Recognition of a ricin B lectin domain by a minibinder

The ricin B lectin domain-containing protein of Rhizoctonia solani presents a chemically mixed site, where strands and loops set nonpolar side chains among charged ones. A binder must displace water from this surface while finding partners for the polar groups it covers. All structures and outcomes here are computed rather than measured, with the effect of each substitution inferred from a modelled interface.

Target sequence: MSHHSLPAGTYMLKNVSTGTVLDLWNGQSAEGTAIQGFRSHGGDNQKWRLKYTGKGNQATLQNVKSGTYVGTQSNIQNSVKVVGSKTAVPLIIVAADKGFAVEAANHRLFVLDLKESNPANETPVIYYNNNATDNQKWQFISDK

Starting 70-residue binder: DEEILEALKEYLKKNDPDKDFGDVTVYETFTEDGIEIYFLLAEVKDDDDDIYFLAYEGYKDDDGYQFKQL

Predicted complex (target, then binder):
């Protein structure tokens, strides 16, 4: 029996700590394009398709504007930047208090982390060891 | 699963009446020490008609269904 915490669909991801959302810089499709915290404005570069791969509970997040995915340019470890990539990092969406953690499926100690809980636009999102702080938790918001 | 979902709806109406709850679902069950524990999602519609999700843990004891928001 599959136990996906969230249904597949299109979401904005609002950071529990700051209220800013997961944003792909200018909706660009180039490898390494910054993924960042940014004030919500409803643009397609702030919308992400959650789909499950069929391998366990693994999922991908694909940007609506660019068609690229939450990814990486290097081995996942503390402070590695989350970036747009044509190669998706497999993810696992796990319920936590106030929201959801987004784990790297092959490195489950590491989650999407809004750097230093900074509410400023263009704040980097990084992979970081899960420490259960609010900047590592995201509300998934659908316009259904 | 229908019984616990109806219980969750009653719990939500009583404990969080200002939220506009939509559908509720069970997404996982787990047995610990002979007790079946449910993991549940509730849809919430915000003031802009957008949907977000709250997660709950639930189980049944001698006093009925018990819930905790995750």
């Amino acid at each position: 029996m599959s136990h996906h915490s969230l249904p597949a669909g299109t979401y904005m991801l609002k950071n529990v700590s700051t209220g800013t959302v997961l944003d792909l810089w200018n909706g660009q499709s180039a490898e390494g394009t910054a993924i960042q915290g940014f004030r919500s404005h409803g643009g397609d570069n702030q919308k992400w398709r959650l789909k499950y791969t069929g391998k366990g509970n693994q999922a991908t997040l694909q940007n609506v504007k660019s068609g690229t995915y939450v990814g990486t340019q290097s081995n996942i470890q503390n402070s590695v930047k989350v970036v747009g990539s044509k190669t998706a990092v497999p993810l696992i969406i796990v319920a936590a208090d106030k929201g959801f953690a987004v784990e790297a499926a092959n490195h489950r100690l590491f989650v999407l982390d809004l750097k230093e809980s900074n509410p400023a636009n263009e704040t980097p999102v990084i992979y970081y060891n899960n420490n259960a702080t609010d900047n590592q938790k995201w509300q998934f918001i659908s316009d259904k | 699963d229908e019984e616990i979902l109806e219980a969750l709806k009653e719990y939500l109406k009583k404990n969080d009446p200002d939220k506009d709850f939509g559908d509720v679902t069970v997404y996982e069950t787990f047995t610990e020490d002979g007790i079946e524990i449910y993991f549940l999602l509730a849809e919430v519609k915000d003031d802009d008609d957008d949907i977000y999700f709250l997660a709950y843990e639930g189980y049944k004891d001698d006093d009925g269904y018990q819930f905790k928001q995750l």

At the start, binder I51 and L70 form backbone hydrogen bonds with target S142 and K98, respectively. Binder F53 rests on target L6, P7, Y11 and F100, and binder L41 shares L6 and F100. Binder Y27 lies against target H4 and S5, binder D50 meets target I141, and binder E43 forms a salt bridge with target K144. Each step modifies the template, meaning the best design so far.

Step 1. The binder bearing L70R is predicted to stick to the target less well than the template. The terminal leucine bonds through its backbone to target K98, whereas the arginine variant cannot be placed reliably. Arginine offers the same backbone groups, so its side chain is the likely difficulty, perhaps because it brings positive charge near that lysine.

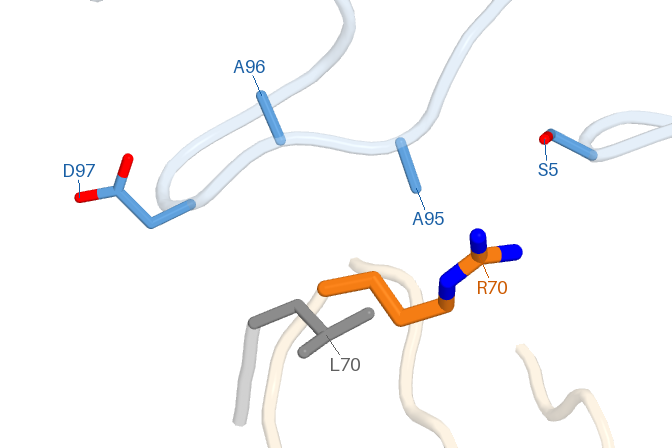
L70R, with the old side chain gray, the new one orange, and target S5, A95, A96 and D97 blue. Here and below, any dashes link polar atoms that lie close in one sampled model; the text follows the consensus of the predictions, so the two can differ.

Step 2. If the template is edited by A55L, it is expected to bind less strongly. The alanine, in the third strand, only grazes target A95, and leucine leaves the binding geometry uncertain. There may be too little room here for a larger, branched side chain.

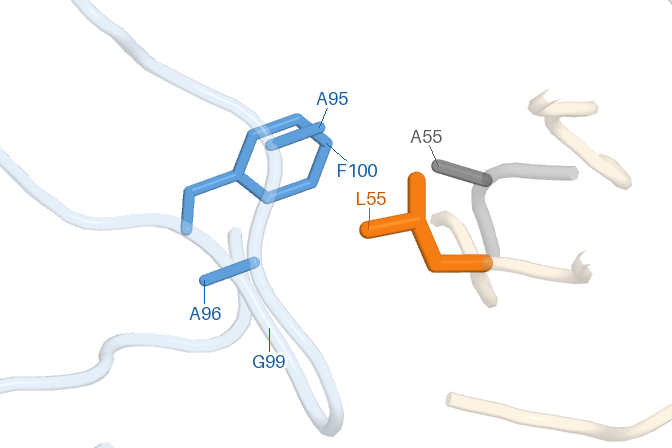
A55L beside target A95, A96, G99 and F100.

Step 3. When it comes to E28D/F39R/E43D/D62E, predicted binding gets worse. In the template, E28 brushes target H3 and E43 pairs with target K144, while F39 and D62 have no lasting partners. Shortening E43 could strain its salt bridge, but no dependable complex emerges and no single substitution can be blamed.

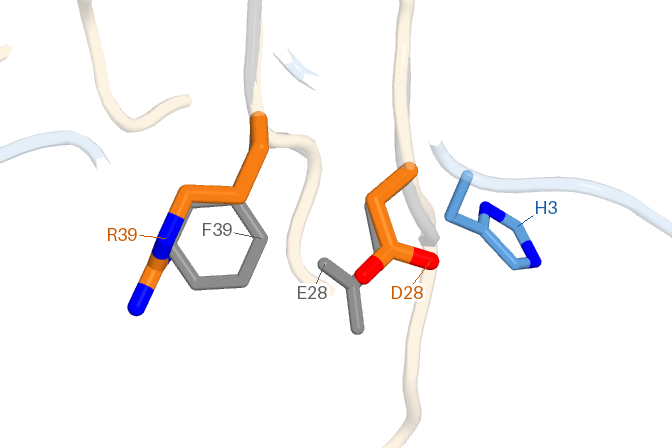
E28D and F39R near target H3, with the variant laid onto the earlier design's pose.

Step 4. The binder bearing Q69I is predicted to stick far better than the template. Glutamine in this fourth-strand position makes no persistent contact, but isoleucine settles against target D97, presumably using its carbon atoms as a packing surface. Binder Y52 also gains target Q139, binder L54 gains target K98, and binder L70 forms a backbone hydrogen bond with target D97. Binder L41 and F53 give up target F100 and P7, respectively, suggesting that the whole sheet reseats. Q69I is carried forward.

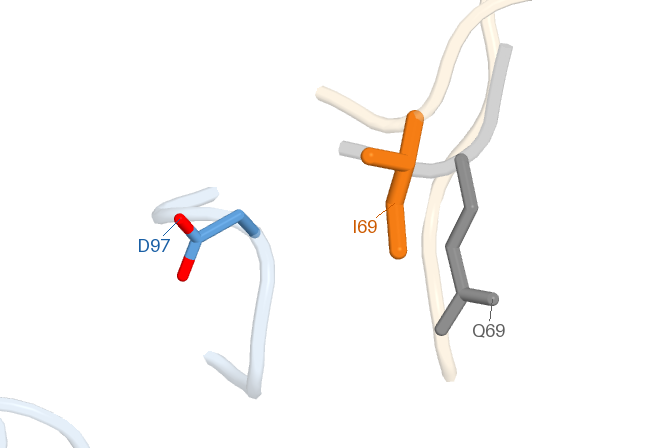
Q69I beside target D97.

Step 5. With L41F, the design is expected to bind much less strongly. Leucine in the second strand now lies against target P7, and the phenylalanine variant finds no well-defined placement. Both residues are hydrophobic, so the size or flat shape of the ring is the probable obstacle.

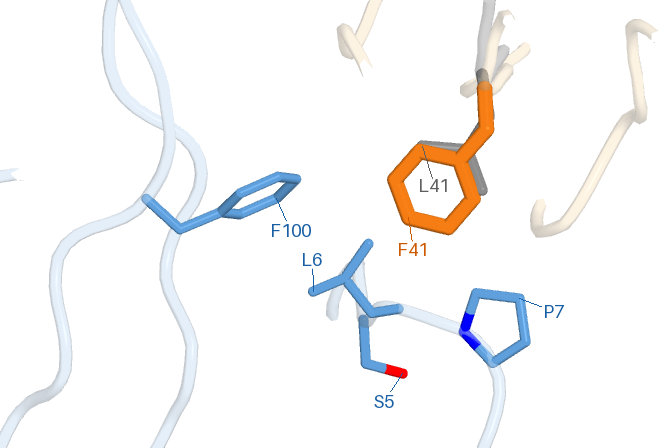
L41F with target S5, L6, P7 and F100.

Step 6. For E28D, modelled binding gets better. Glutamate in the first strand rests against target H3, and aspartate keeps that contact while adding a hydrogen bond to it. The charge is unchanged, which suggests that the shorter side chain positions its carboxylate more suitably. E28D joins the template.

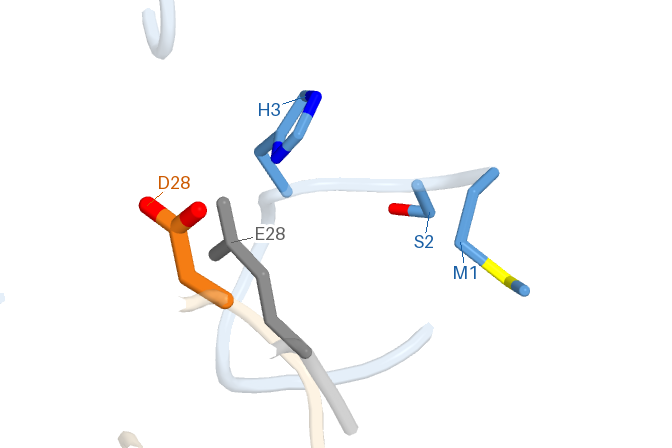
E28D with target M1, S2 and H3.

Step 7. The binder bearing D28E/F39R/D62E/I69Q is predicted to hold the target far more weakly than the template. Position 28 loses its hydrogen bond to target H3 and merely skims target S2, while position 69 releases target D97. Binder Y52 and L54 also let go of target Q139 and K98, and neither R39 nor E62 finds a partner. Reversing both earlier gains plausibly explains the decline, although the other two substitutions may contribute.

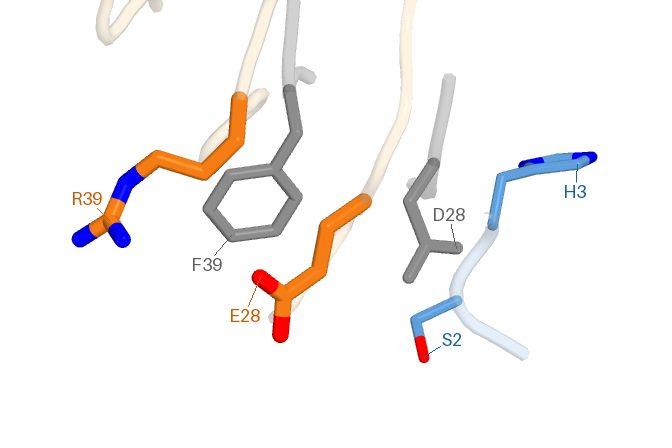
D28E and F39R with target S2 and H3.

Step 8. If the template is edited by D23E, it is expected to bind about as strongly. Neither acid engages the target from this first-strand position, so the extra methylene has little to act on. The template is unchanged.

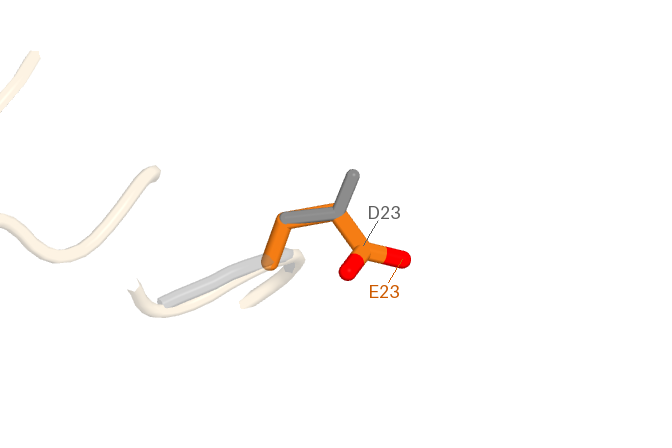
D23E, with no target residue close enough to be drawn.

Step 9. When it comes to Y52R, predicted binding gets much worse. The third-strand tyrosine lies across target Q139 and I141, and with arginine the complex is no longer well defined. A flexible, charged chain is probably a poor replacement for a broad ring, especially against isoleucine.

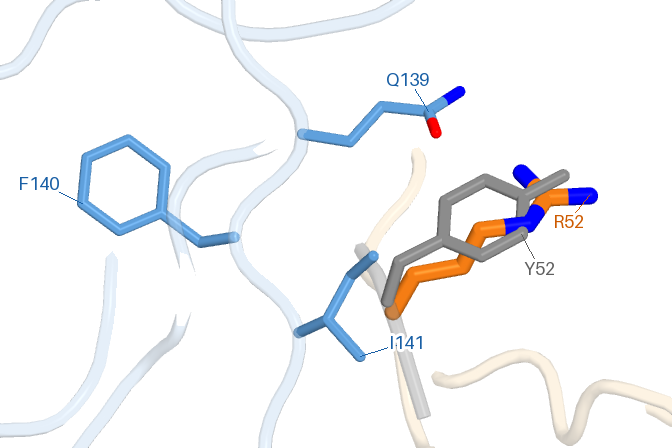
Y52R with target Q139, F140 and I141.

Step 10. The binder bearing D28L is predicted to stick less well than the template. Leucine still touches target H3 but cannot supply the aspartate's hydrogen bond. Together with the glutamate comparison, this suggests that a well-placed polar group is worth more here than contact alone.

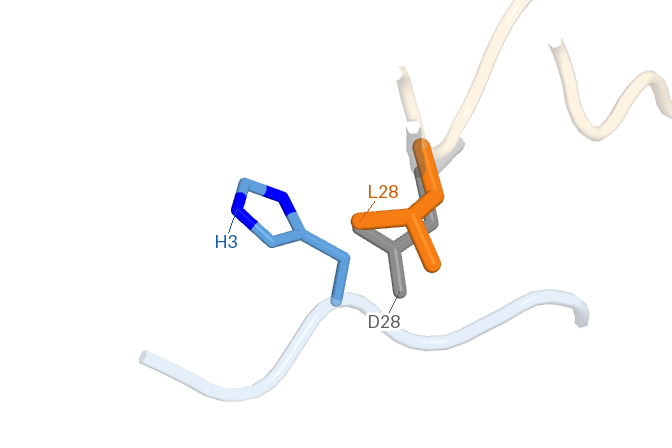
D28L beside target H3.

Step 11. With D50H/Y52W/F53D/L54M, the design is expected to bind far less strongly. In the template, these third-strand residues together cover target L6, Y11, K98, F100, Q139 and I141, whereas the variant has no trustworthy placement. Putting aspartate where F53 meets a nonpolar patch is a likely cost, but its share cannot be separated from the rest.

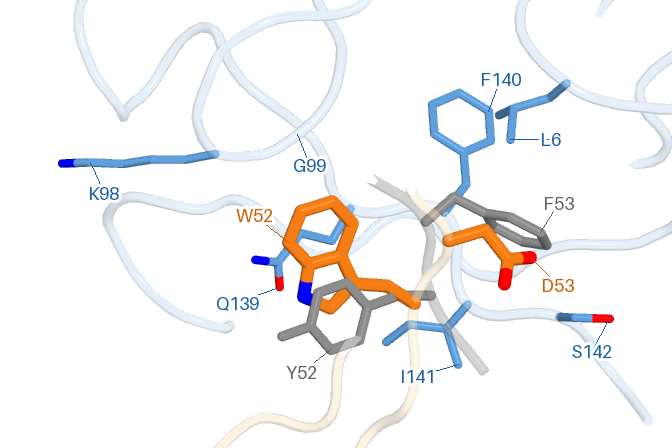
F53D and Y52W with target L6, K98, G99 and Q139 through S142.

Step 12. For E10A, computed binding stays about where it was. This position in the binder's helix makes no sustained contact as either glutamate or alanine, consistent with its charge mattering little to recognition. The template keeps E10.

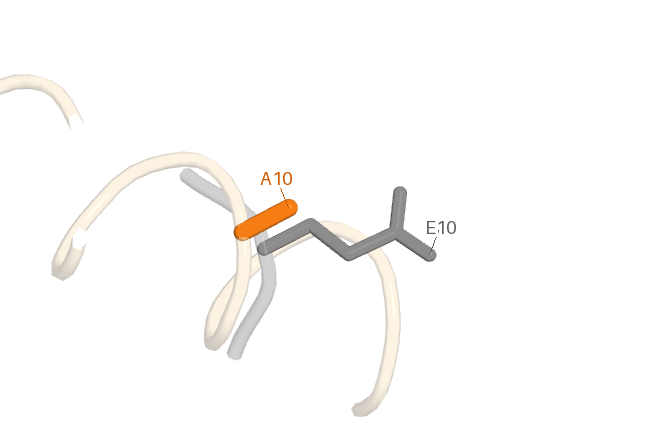
E10A, with no target residue near enough to appear.

Step 13. The binder bearing F53I is predicted to stick less well than the template. Isoleucine retains target L6 and F100 but loses target Y11, which the phenylalanine reaches. Elsewhere, binder L41 shifts from target S5 to P7, binder F39 meets target H3, and binder D46 pairs with target K14. These additions apparently do not repay the loss of the ring's wider coverage.

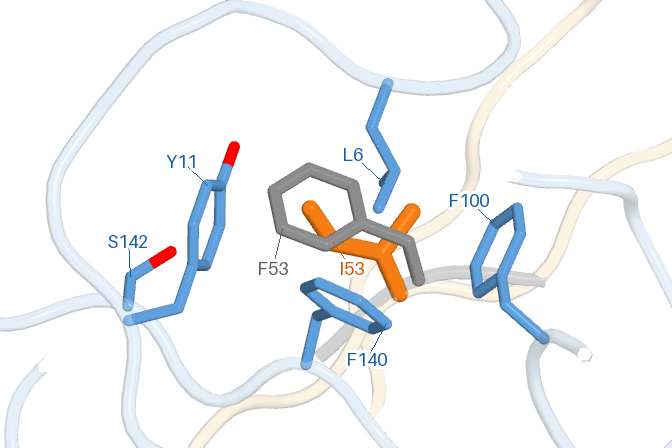
F53I among target L6, Y11, F100, F140 and S142.

Step 14. If the template is edited by L41S, it is expected to bind much less strongly. Leucine here leans on target S5, and the serine variant cannot be positioned with confidence. Since a small polar residue and a large aromatic one both fare badly, the position seems to need nonpolar bulk of about leucine's size and shape.

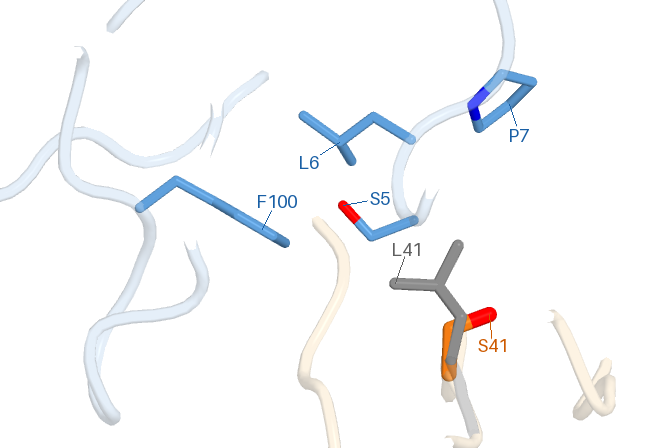
L41S with target S5, L6, P7 and F100, the variant laid onto the earlier design's pose.

Step 15. When it comes to Y27S, predicted binding is essentially unchanged. The first-strand tyrosine lies along target H4 and S5, whereas serine hydrogen-bonds to the backbone of S5. Binder D46 gains a salt bridge with target K14, and binder A55 meets target F100. The new contacts may offset the lost packing, and the template keeps Y27.

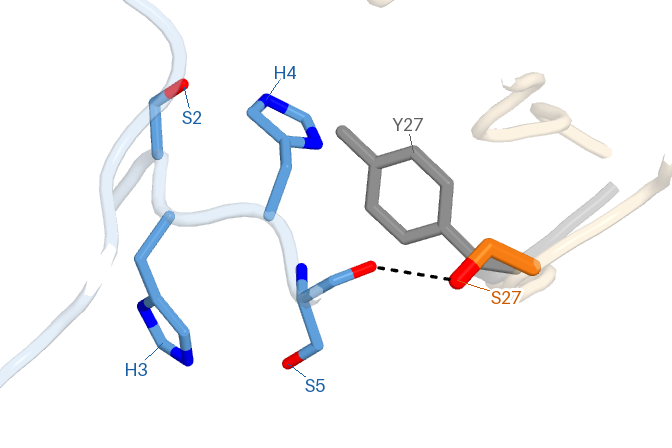
Y27S with target S2, H3, H4 and S5.

Step 16. The binder bearing D23E/D33N/F39H/E43T is predicted to stick better than the template. None of these positions holds the target before or after, as E43 has already lost its original salt bridge. Binder D46 gains one with target K14, but that pairing also appears in variants that bring no improvement, so the contacts do not readily explain the result. All four substitutions are carried forward, with no individual credit.

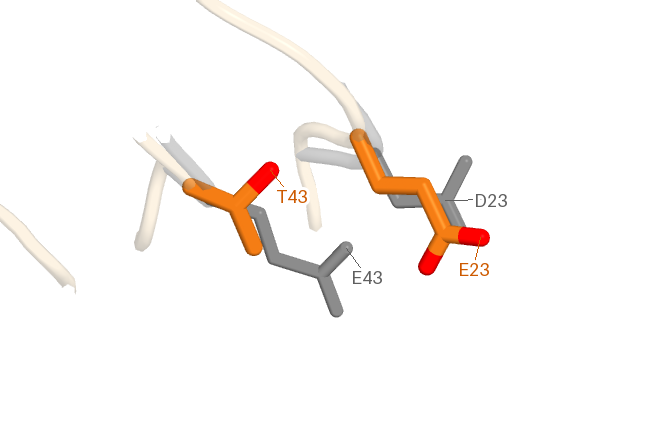
E43T and D23E, with no target residue within drawing distance.

Step 17. With Y27R, the design is expected to bind about as strongly. Tyrosine contacts target H4 and S5 and has a backbone hydrogen bond with target H3. Arginine instead bonds to target S2 and the backbone of H4 and L6, and rests on P7, while binder L41 loses target S5. This target loop again seems to accept quite different partners, and the template stands.

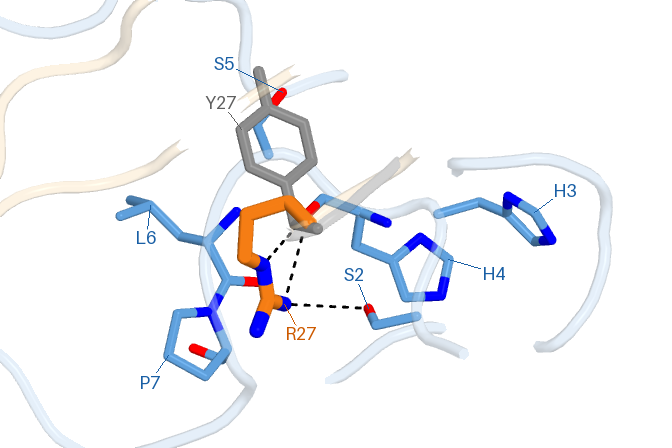
Y27R alongside target S2 through P7.

Step 18. For I51G, modelled binding gets much worse. The backbone hydrogen bond to target S142 survives, but neighbouring binder D50 leaves target I141 for K144 and comes close to the like charge of target D143. A new salt bridge from binder D49 to target K14 does not compensate. Isoleucine favors an extended backbone, so flexible glycine may loosen this part of the third strand.

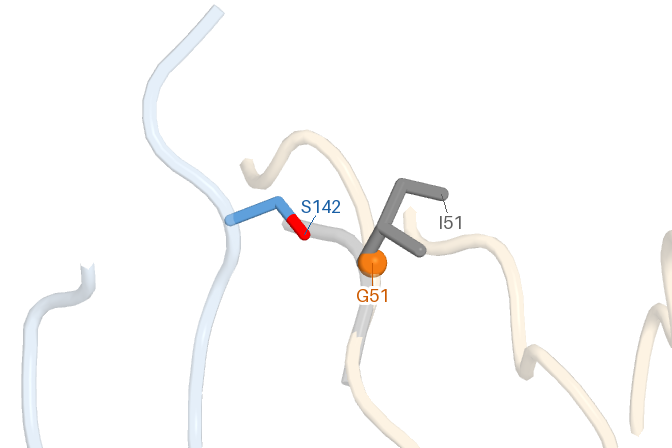
I51G beside target S142.

Step 19. The binder bearing Y27K/D49S/L54Q/I69F is predicted to stick far less well than the template. Beforehand, binder Y27 engages target H3 through S5, binder D49 grazes target K144, and binder L54 and I69 rest on target K98 and D97. The variant yields no reliable arrangement. Given the tolerance of position 27, L54Q and I69F are reasonable suspects, but neither is tested alone.

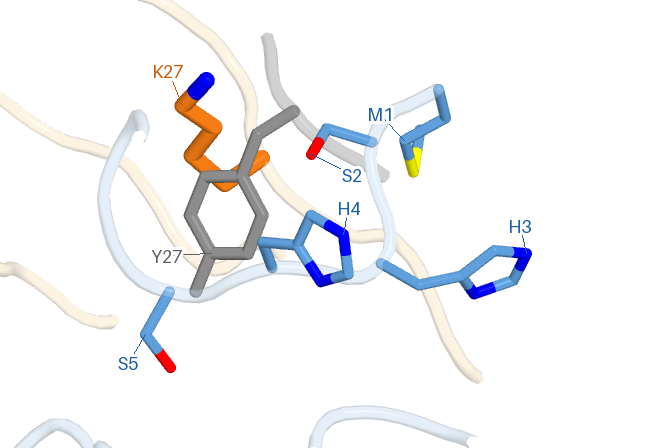
Y27K with target M1 through S5.

The best design overall is the template from step 16, which carries D23E/E28D/D33N/F39H/E43T/Q69I. It is predicted to bind far better than the start, and its interface is modelled with confidence.

Final sequence: DEEILEALKEYLKKNDPDKDFGEVTVYDTFTENGIEIYHLLATVKDDDDDIYFLAYEGYKDDDGYQFKIL

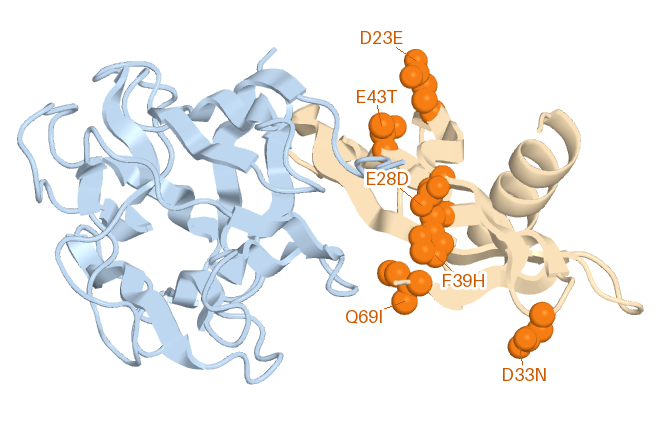
The whole final complex, with the target pale blue, the binder pale orange, and side chains that differ from the start as orange spheres.

The predictions favor an interface built around the binder's third strand. I51 pairs its backbone with target S142 and appears to need a side chain that supports the strand. Aromatic rings suit Y52, over target Q139 and I141, and F53, over target L6, Y11 and F100. Around this core, the preferred binder residues are leucine at 41, a small alanine at 55 and isoleucine at 69, the largest single gain, which meets target D97 while binder L54 meets target K98.

At the margins, the predictions prefer aspartate at binder position 28 beside target H3, although the final model shows packing there without the hydrogen bond. Binder D46 and D50 form salt bridges with target K14 and K144, whose separate value is untested. Binder position 27 accepts tyrosine, serine or arginine. The changes to avoid are glycine at 51, arginine at 52 or 70, loss of the ring at 53, leucine at 28 or 55, and either a bulky ring or a small polar side chain at 41.